Side-chain swaps in a minibinder against a DUF2750 protein

The target is a bacterial DUF2750 domain-containing protein, or possibly one domain of it: MAEIYITEEQRAKCRKVADAFAELYELTDVMVADAGRFGFVRLQWFSEGEGFDSAMAFSDSAELFEELWRIWYEHEVLTPVLGTPLAELDYDEIFQTLSKDRQEDILKKKAYFAALCDGGDI

The starting binder has 94 residues: GSSRLTIVVEVEGENEIRITIVREDDDGKRYRFELIIHGPDVEGLSPEDILELALEVLEVALERNPDNEGLIDMFEELEELFEQGDYDAFRFIR

The two are predicted to dock like this:
Amino acid sequence: MAEIYITEEQRAKCRKVADAFAELYELTDVMVADAGRFGFVRLQWFSEGEGFDSAMAFSDSAELFEELWRIWYEHEVLTPVLGTPLAELDYDEIFQTLSKDRQEDILKKKAYFAALCDGGDI
Amino acid sequence: GSSRLTIVVEVEGENEIRITIVREDDDGKRYRFELIIHGPDVEGLSPEDILELALEVLEVALERNPDNEGLIDMFEELEELFEQGDYDAFRFIR
């Protein structure tokens, strides 16, 4: 018998995270799917039609949530700074360059994503 | 032509395994797939478990890109290894 199993509880939680992500963030380079006993997998690729470059499997809903949030953050915050000197900064440093209103909007979006994932109980 | 398939498995601590699958055809074209598994007891995964997971992930990818020849070829080769219980392509690091 395989040693790694997602529990029924974690599978239900991961399903809610995946459904919330798919409804909130319509990114074409990310897909999230149920991979059976191994949990949930997110696939990511960099070119449409090339196949995919990587996958990451999760059996813990909090870890899946944070990974999907990280992908959203990269898309929404890092893409605008590509090709500028700001792209040399790490994620936290780039966040600090944003206006206070933008920072608050981002944090509100993360809280809303969490709320959709079972009333904030991830 | 003939191809070369390599499956590199690296244990990255208690809760993470990185699996890199590379298929190189006779023309030297490489198809690369990286799978990262997070969770408890990941170091207990067998080659059979890894092939099963890789095939499940590739099925999902093929639903998105059903005409991708590189994905199709990789799926078919991994499926054959899984059906035969052939683990000679595996390389375990640490």

All structures and effects on binding described here are computer predictions, not measurements.

A colleague expects the P40V variant to bind more poorly than the reference, the best design so far and for now the starting binder. Do the predictions agree? Yes, they do. The binder's loop residue P40 grazes the target's I4 and S59, while valine only grazes Y5. Such faint contacts explain little, though proline may help hold the loop in shape.

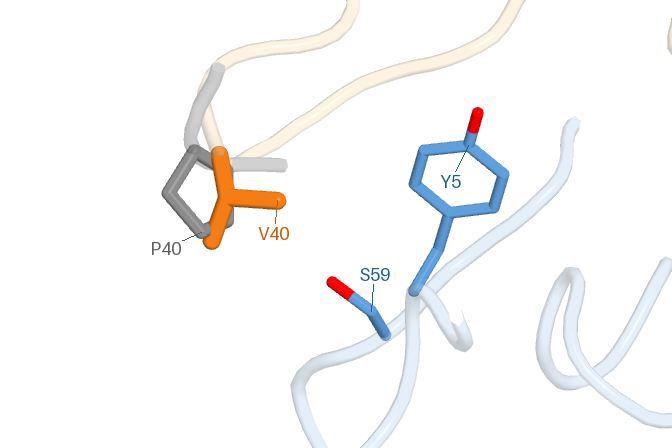
P40V is shown near target Y5 and S59, with the old side chain gray, the new one orange and the target's residues blue. In every panel, a dashed line is a polar contact in that particular model; the description keeps to bonds found in a majority of the models.

Is the G44R variant predicted to bind more tightly than the reference? No, binding is essentially unchanged. Neither glycine nor arginine at this loop position keeps a steady contact with the target, so the added charge apparently finds no partner. The binder's H38 loses its contact with target F58 at no evident cost. The swap is not kept.

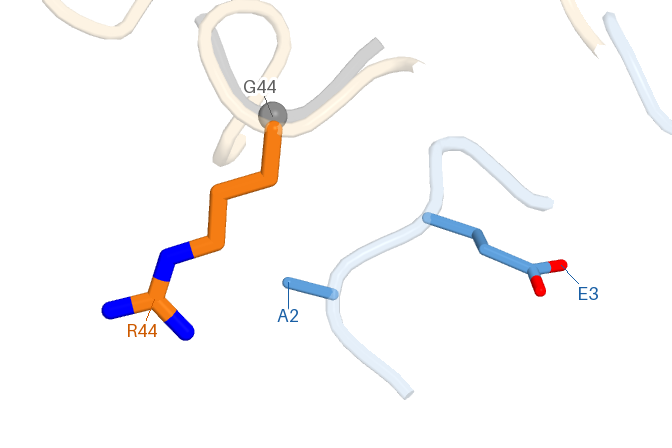
G44R is shown with target A2 and E3.

Does E52P reduce the binder's predicted affinity? No, it leaves it about as it is. E52, in the binder's first helix, forms a salt bridge with target R37 and rests against target F38. Proline does neither, and the binder's D49 also lets go of R37. Other contacts shift, with binder F33 reaching target D53 and binder A61 reaching target L43. The salt bridges seem dispensable or compensated for, and the reference stands.

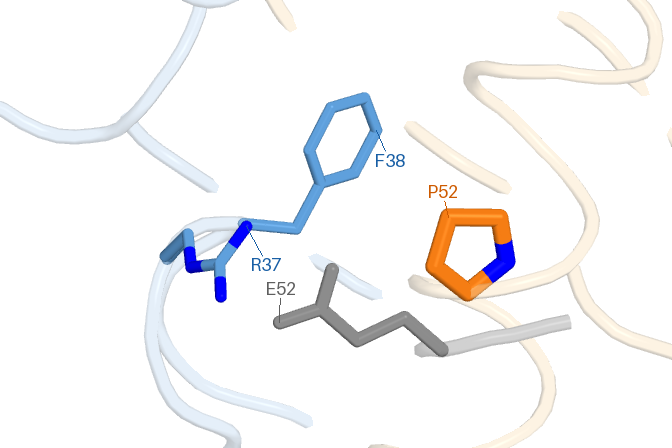
E52P is shown with target R37 and F38.

Does the L45K variant hold on to the target more tightly? Seemingly not; its predicted grip loosens. The binder's L45 lies in a loop against the target's I4. With lysine there, the complex cannot be modelled reliably, so the new contacts are unknown. A charged group is plausibly a poor replacement in this hydrophobic pairing.

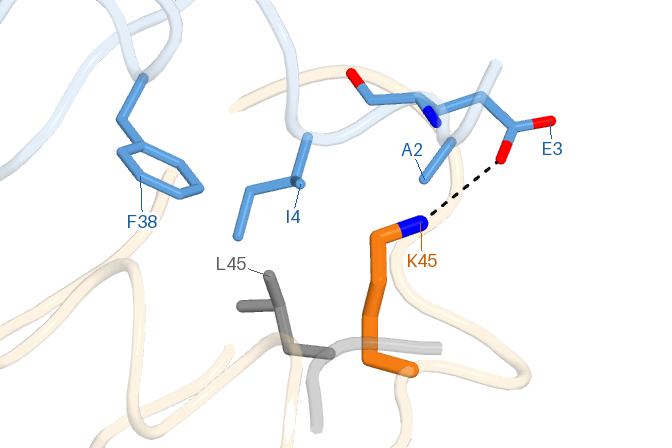
L45K is shown with target A2, E3, I4 and F38.

Would L35W, V42Y, E56D and N68T together leave the binder binding any differently from the reference? Yes, it is predicted to bind more weakly. In the reference, binder L35 meets target A55, binder V42 meets target I4, and binder E56 skims target A35 and G36. The binder's N68 hydrogen-bonds to the backbone of target G49 and E50. The variant has no dependable placement. Its new aromatic rings could crowd the interface, but no single swap can be blamed.

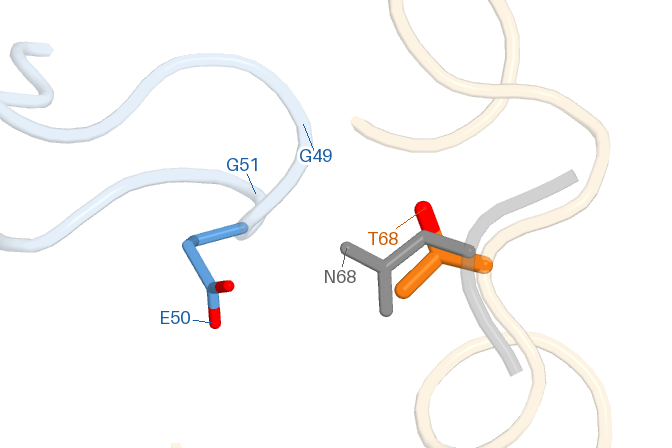
N68T is shown with target G49, E50 and G51.

What is the predicted binding consequence of A61L? Decline. A61, in the binder's first helix, touches target F52, and leucine reaches target L43 as well. However, the binder's V57 loses both of those partners, and its R64 loses a hydrogen bond to the backbone of target T28. Leucine appears to gain its contact at the expense of its neighbors.

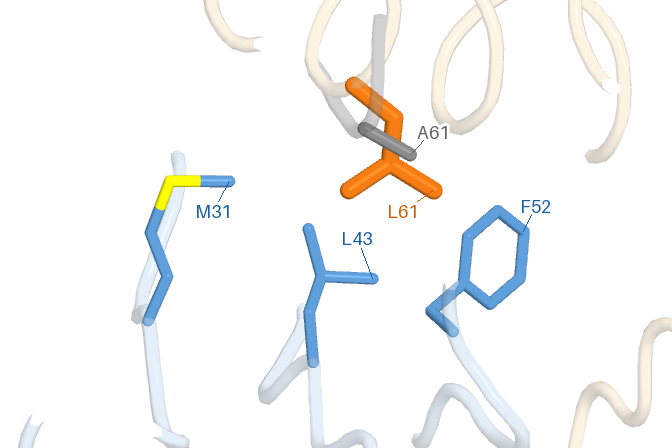
A61L is shown with target M31, L43 and F52.

Is a colleague's hunch that E56K weakens binding borne out? No, the variant is predicted to bind more strongly. Glutamate at this position in the first helix only skims target A35 and G36, whereas lysine settles against target A35 and F38. Its long hydrocarbon stem may suit that nonpolar surface. A positive charge may also help against an acidic target, although no new salt bridge appears. This variant becomes the reference.

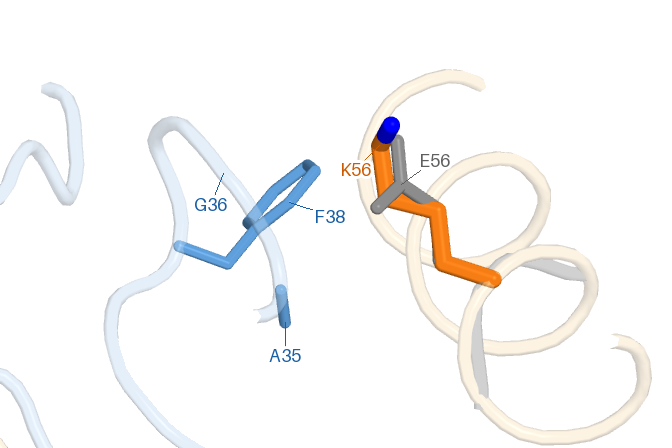
E56K is shown with target A35, G36 and F38.

Is the A61Y variant predicted to bind more tightly than the new reference? No, binding is weaker. The binder's alanine touches target F52, but the tyrosine lies against target W45 instead. In this variant the ring gives up the old contact, and its new partner apparently does not make up the difference. The reference keeps its alanine.

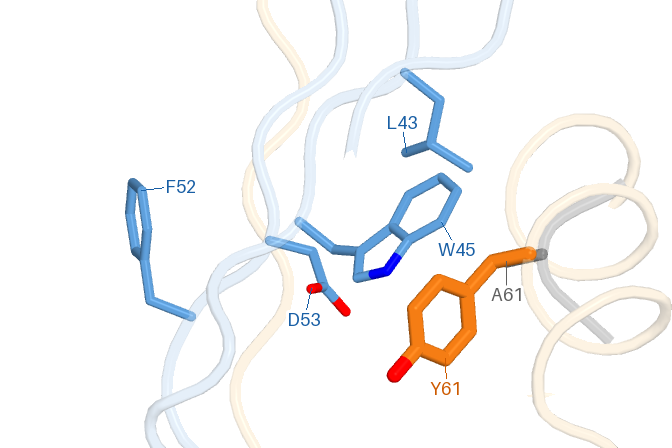
A61Y is shown with target L43, W45, F52 and D53.

Does L58F lower the predicted affinity? No, it stays about the same. The binder's L58, in the first helix, leans on target F52, while phenylalanine makes no lasting contact with the target. Several other binder residues touch F52, which may be why the loss is tolerated. The swap is not carried forward.

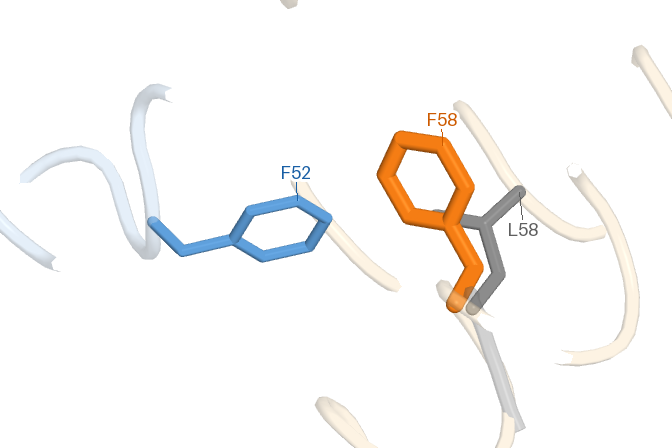
L58F is shown with target F52.

Does a variant with F33E, L35E, I36M and P40M hold the target more tightly? Seemingly not; its predicted grip loosens greatly. The first three swaps lie in the binder's third strand, which pairs with a target strand through backbone hydrogen bonds, including those from binder I36 to target A55 and A57. Binder F33 and L35 cover target F52 and A55. The variant cannot be placed with confidence. Putting glutamates against those nonpolar residues is a likely cause, though the methionines may contribute.

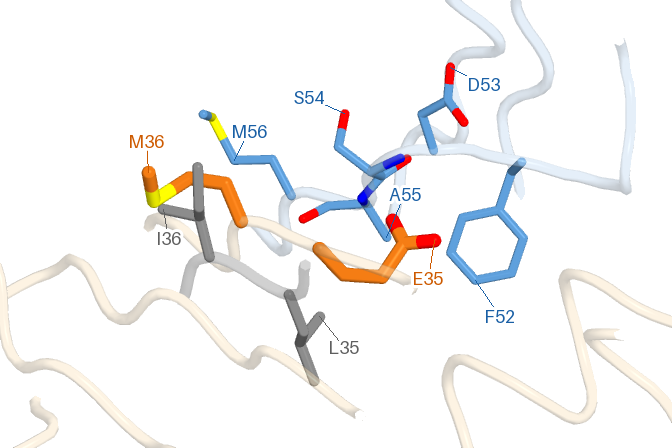
I36M and L35E are shown with target residues F52 through M56, with the variant laid onto the earlier design's pose.

Would H38Y, P40V, L53A and A61V change how well the binder binds? Yes, predicted binding is far weaker. The binder's Y38 lies against target M56 and F58 but lacks the histidine's backbone hydrogen bond to target A57. Binder V40 reaches target I4, binder A53 still touches target F38, and binder V61 adds target L43. Meanwhile, the binder's V57 and V60 lose target L43, and its L71 loses target F52. Frayed strand pairing and disturbed packing could both matter, and P40V is already unfavorable alone.

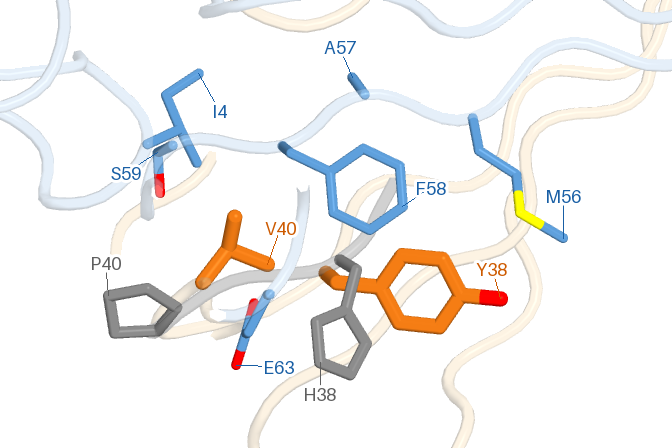
H38Y and P40V are shown with target I4, M56, A57, F58, S59 and E63.

What verdict describes the predicted effect of L35W, H38K, R64I and N68L on binding? Decline, and a large one. The binder's W35 keeps the contact with target A55, but its K38 loses the backbone hydrogen bond to target A57. Binder I64 retains target M31 while giving up target W45 and the bond to the target's T28 backbone. Binder L68 trades a hydrogen bond to the backbone of target E50 for contact with target G51. The lost bonds may add up, but their shares cannot be separated.

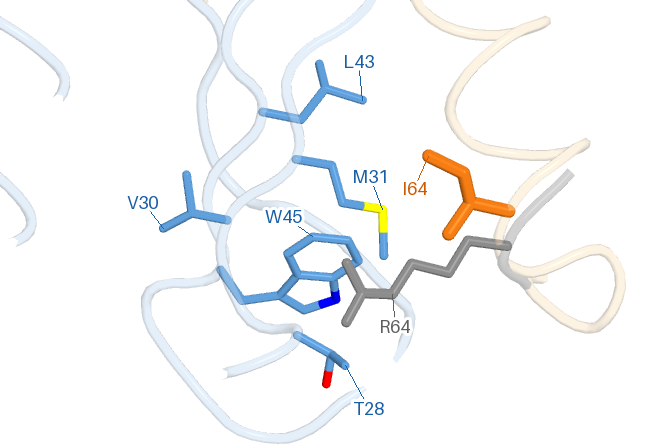
R64I is shown with target T28, V30, M31, L43 and W45.

A colleague thinks that I36E, I37L, A61Y and N68V together will bind more poorly than the reference. Is that the prediction? No, the variant is predicted to bind more strongly. The binder's Y61 now nestles among target L43, W45, G51 and F52, and hydrogen-bonds to the backbone of G51. Binder E36 preserves the strand pairing and the contact with target M56. Binder L37, like the isoleucine before it, only brushes target A57, and binder V68 gives up the hydrogen bond to target E50.

Since A61Y alone lowers predicted binding, the benefit depends on the accompanying swaps. They may let the ring seat differently, but none is tested alone. All four pass into the new reference.

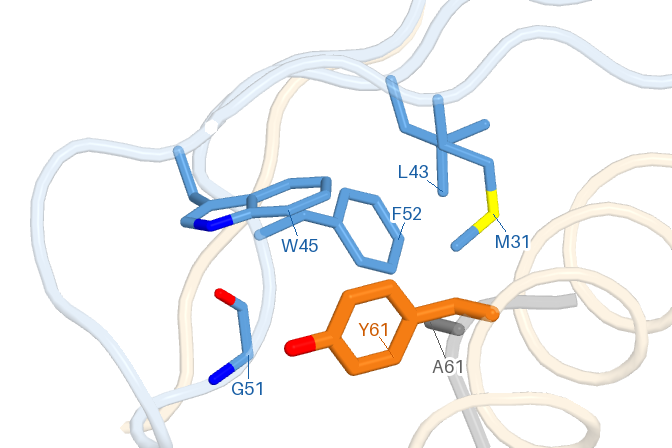
A61Y is shown with target M31, L43, W45, G51 and F52.

Is the Y61R variant expected to bind more tightly than this reference? No, binding is weaker. The binder's arginine keeps target W45 and forms a salt bridge with target D53, but leaves target L43, G51 and F52. The binder's F33, L58 and L71 also lose target F52. New hydrogen bonds from binder Y31 and R32 to the target apparently cannot repay the lost hydrophobic packing, so tyrosine stays.

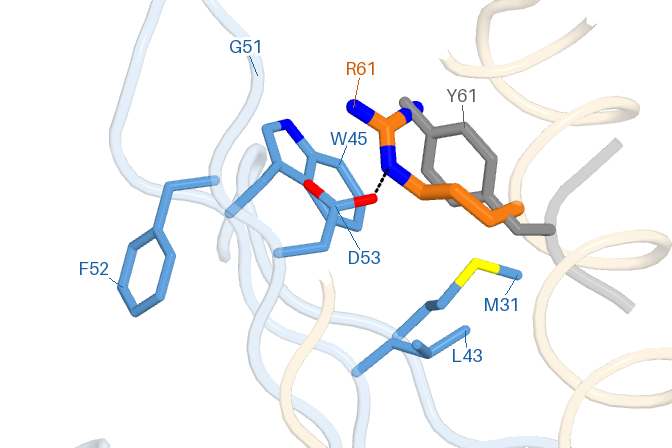
Y61R is shown with target M31, L43, W45, G51, F52 and D53.

Does L53F reduce the predicted affinity for the target? No, it raises it. Leucine at this position in the first helix touches target F38, and phenylalanine spans both F38 and target A57. The binder's strand gains contacts too: L35 with target F52, L37 with target F38, and H38 with target F58. The larger ring seems to fill out the hydrophobic interface where helix and strand meet the target. This variant becomes the reference.

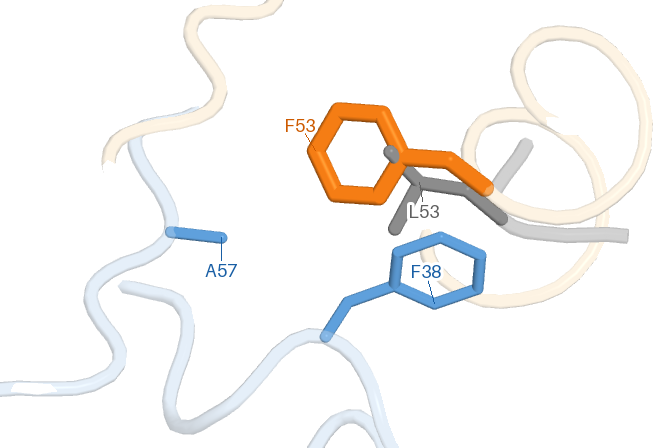
L53F is shown with target F38 and A57.

Does a variant with G44N, D49W, K56I and N65M hold on more tightly? Seemingly not; its predicted grip is much looser. The binder's N44 makes a backbone hydrogen bond with target A2, and its W49 exchanges the salt bridge with target R37 for contacts with target I4, Y5 and F38. Binder I56 touches target A35 and F38, while binder M65 finds no steady partner. On the strand, binder L35 and L37 lose target F52 and F38, and binder E34 loses its backbone bond to target D53. Gains at the target's N-terminus may come at the center's expense, and the favorable lysine is gone too.

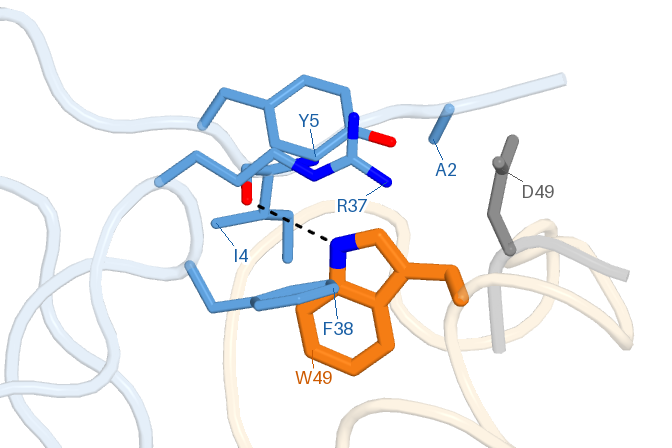
D49W is shown with target A2, I4, Y5, R37 and F38.

Would F33W, D41H, D49Y and E52F make the binder bind any differently? Yes, far more weakly according to the prediction. In the reference, binder F33 touches target F52, binder D41 has no steady partner, and binder D49 and E52 both pair with target R37. No trustworthy complex emerges for the variant. Because E52P loses both salt bridges harmlessly, their removal seems an incomplete explanation, and the added bulk may matter.

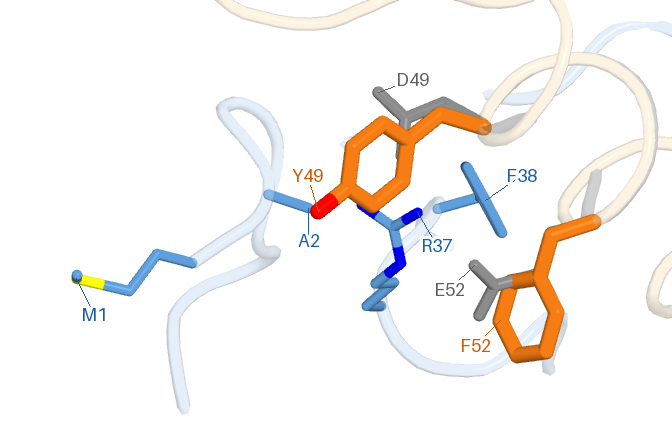
E52F and D49Y are shown with target M1, A2, R37 and F38, with the variant laid onto the earlier design's pose.

What effect is E34D predicted to have on binding? None. The binder's E34 pairs through its backbone with target D53 and A55, and aspartate keeps only the link to A55. This end of the strand pairing seems to tolerate some loosening. The reference is unchanged.

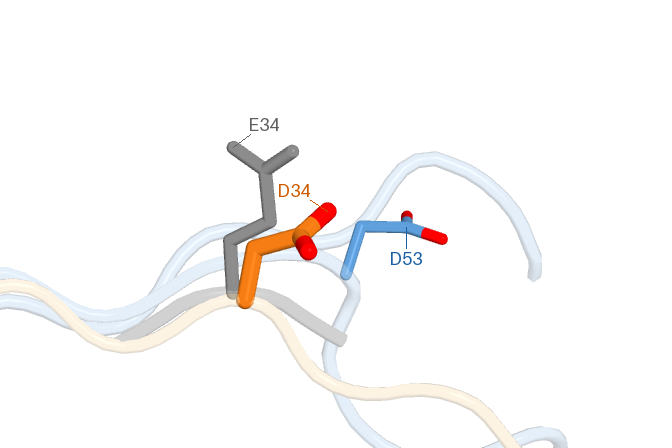
E34D is shown with target D53.

Do the predictions support a colleague who expects F33Y, E34S, E36I and R64K to weaken binding? No, binding is comparable. The binder's Y33 still meets target F52, and its K64 still meets target M31. Binder S34 and I36 maintain the backbone pairing, which many side chains can support. The return to isoleucine suggests that E36 is not essential to the earlier gain. These swaps are not kept.

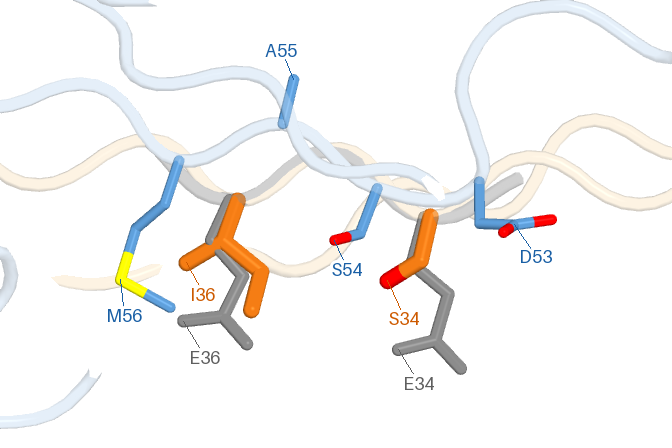
E36I and E34S are shown with target D53, S54, A55 and M56.

The best design overall carries I36E, I37L, L53F, E56K, A61Y and N68V. Its interface is modelled with confidence, and it is predicted to bind far better than the starting binder.

Its sequence is: GSSRLTIVVEVEGENEIRITIVREDDDGKRYRFELELHGPDVEGLSPEDILEFALKVLEVYLERNPDVEGLIDMFEELEELFEQGDYDAFRFIR

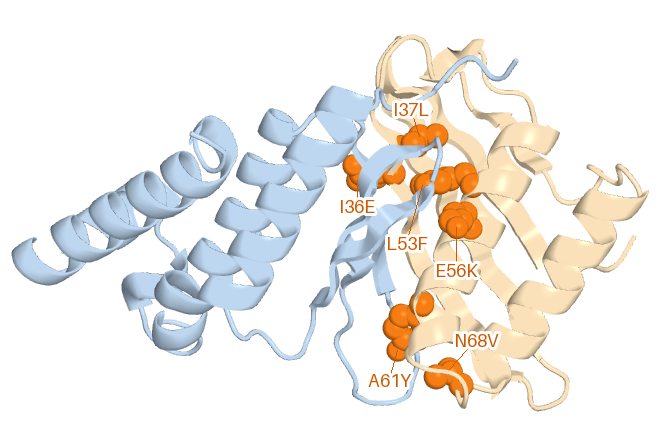
The whole final complex is shown with the target pale blue, the binder pale orange and the side chains that differ from the start as orange spheres.

The predictions favor a binder that pairs a strand with the target's D53, A55 and A57 and covers the adjoining hydrophobic surface. Binder positions 34, 36 and 38 supply the backbone bonds. The first two accept different side chains, while histidine is the safer choice at 38, where both replacements lose the bond in variants that fare poorly.

Around target F52, the favored design has an aromatic residue at binder position 33 and nonpolar ones at 35, 57, 58 and 71. Around target F38 and A35, the predictions prefer phenylalanine at binder position 53 and lysine at 56. Tyrosine at binder position 61 suits the patch formed by target M31, L43, W45, G51 and F52, but is favored only alongside its companion swaps. The binder's loop does best keeping P40 and L45.

The predictions discourage charges in place of hydrophobic contacts, several bulky additions at once, and new contacts that displace established ones. Salt bridges appear to count for less than well-fitted packing: those to target R37 can be lost with little change, and one to target D53 does not make up for uncovering target F52.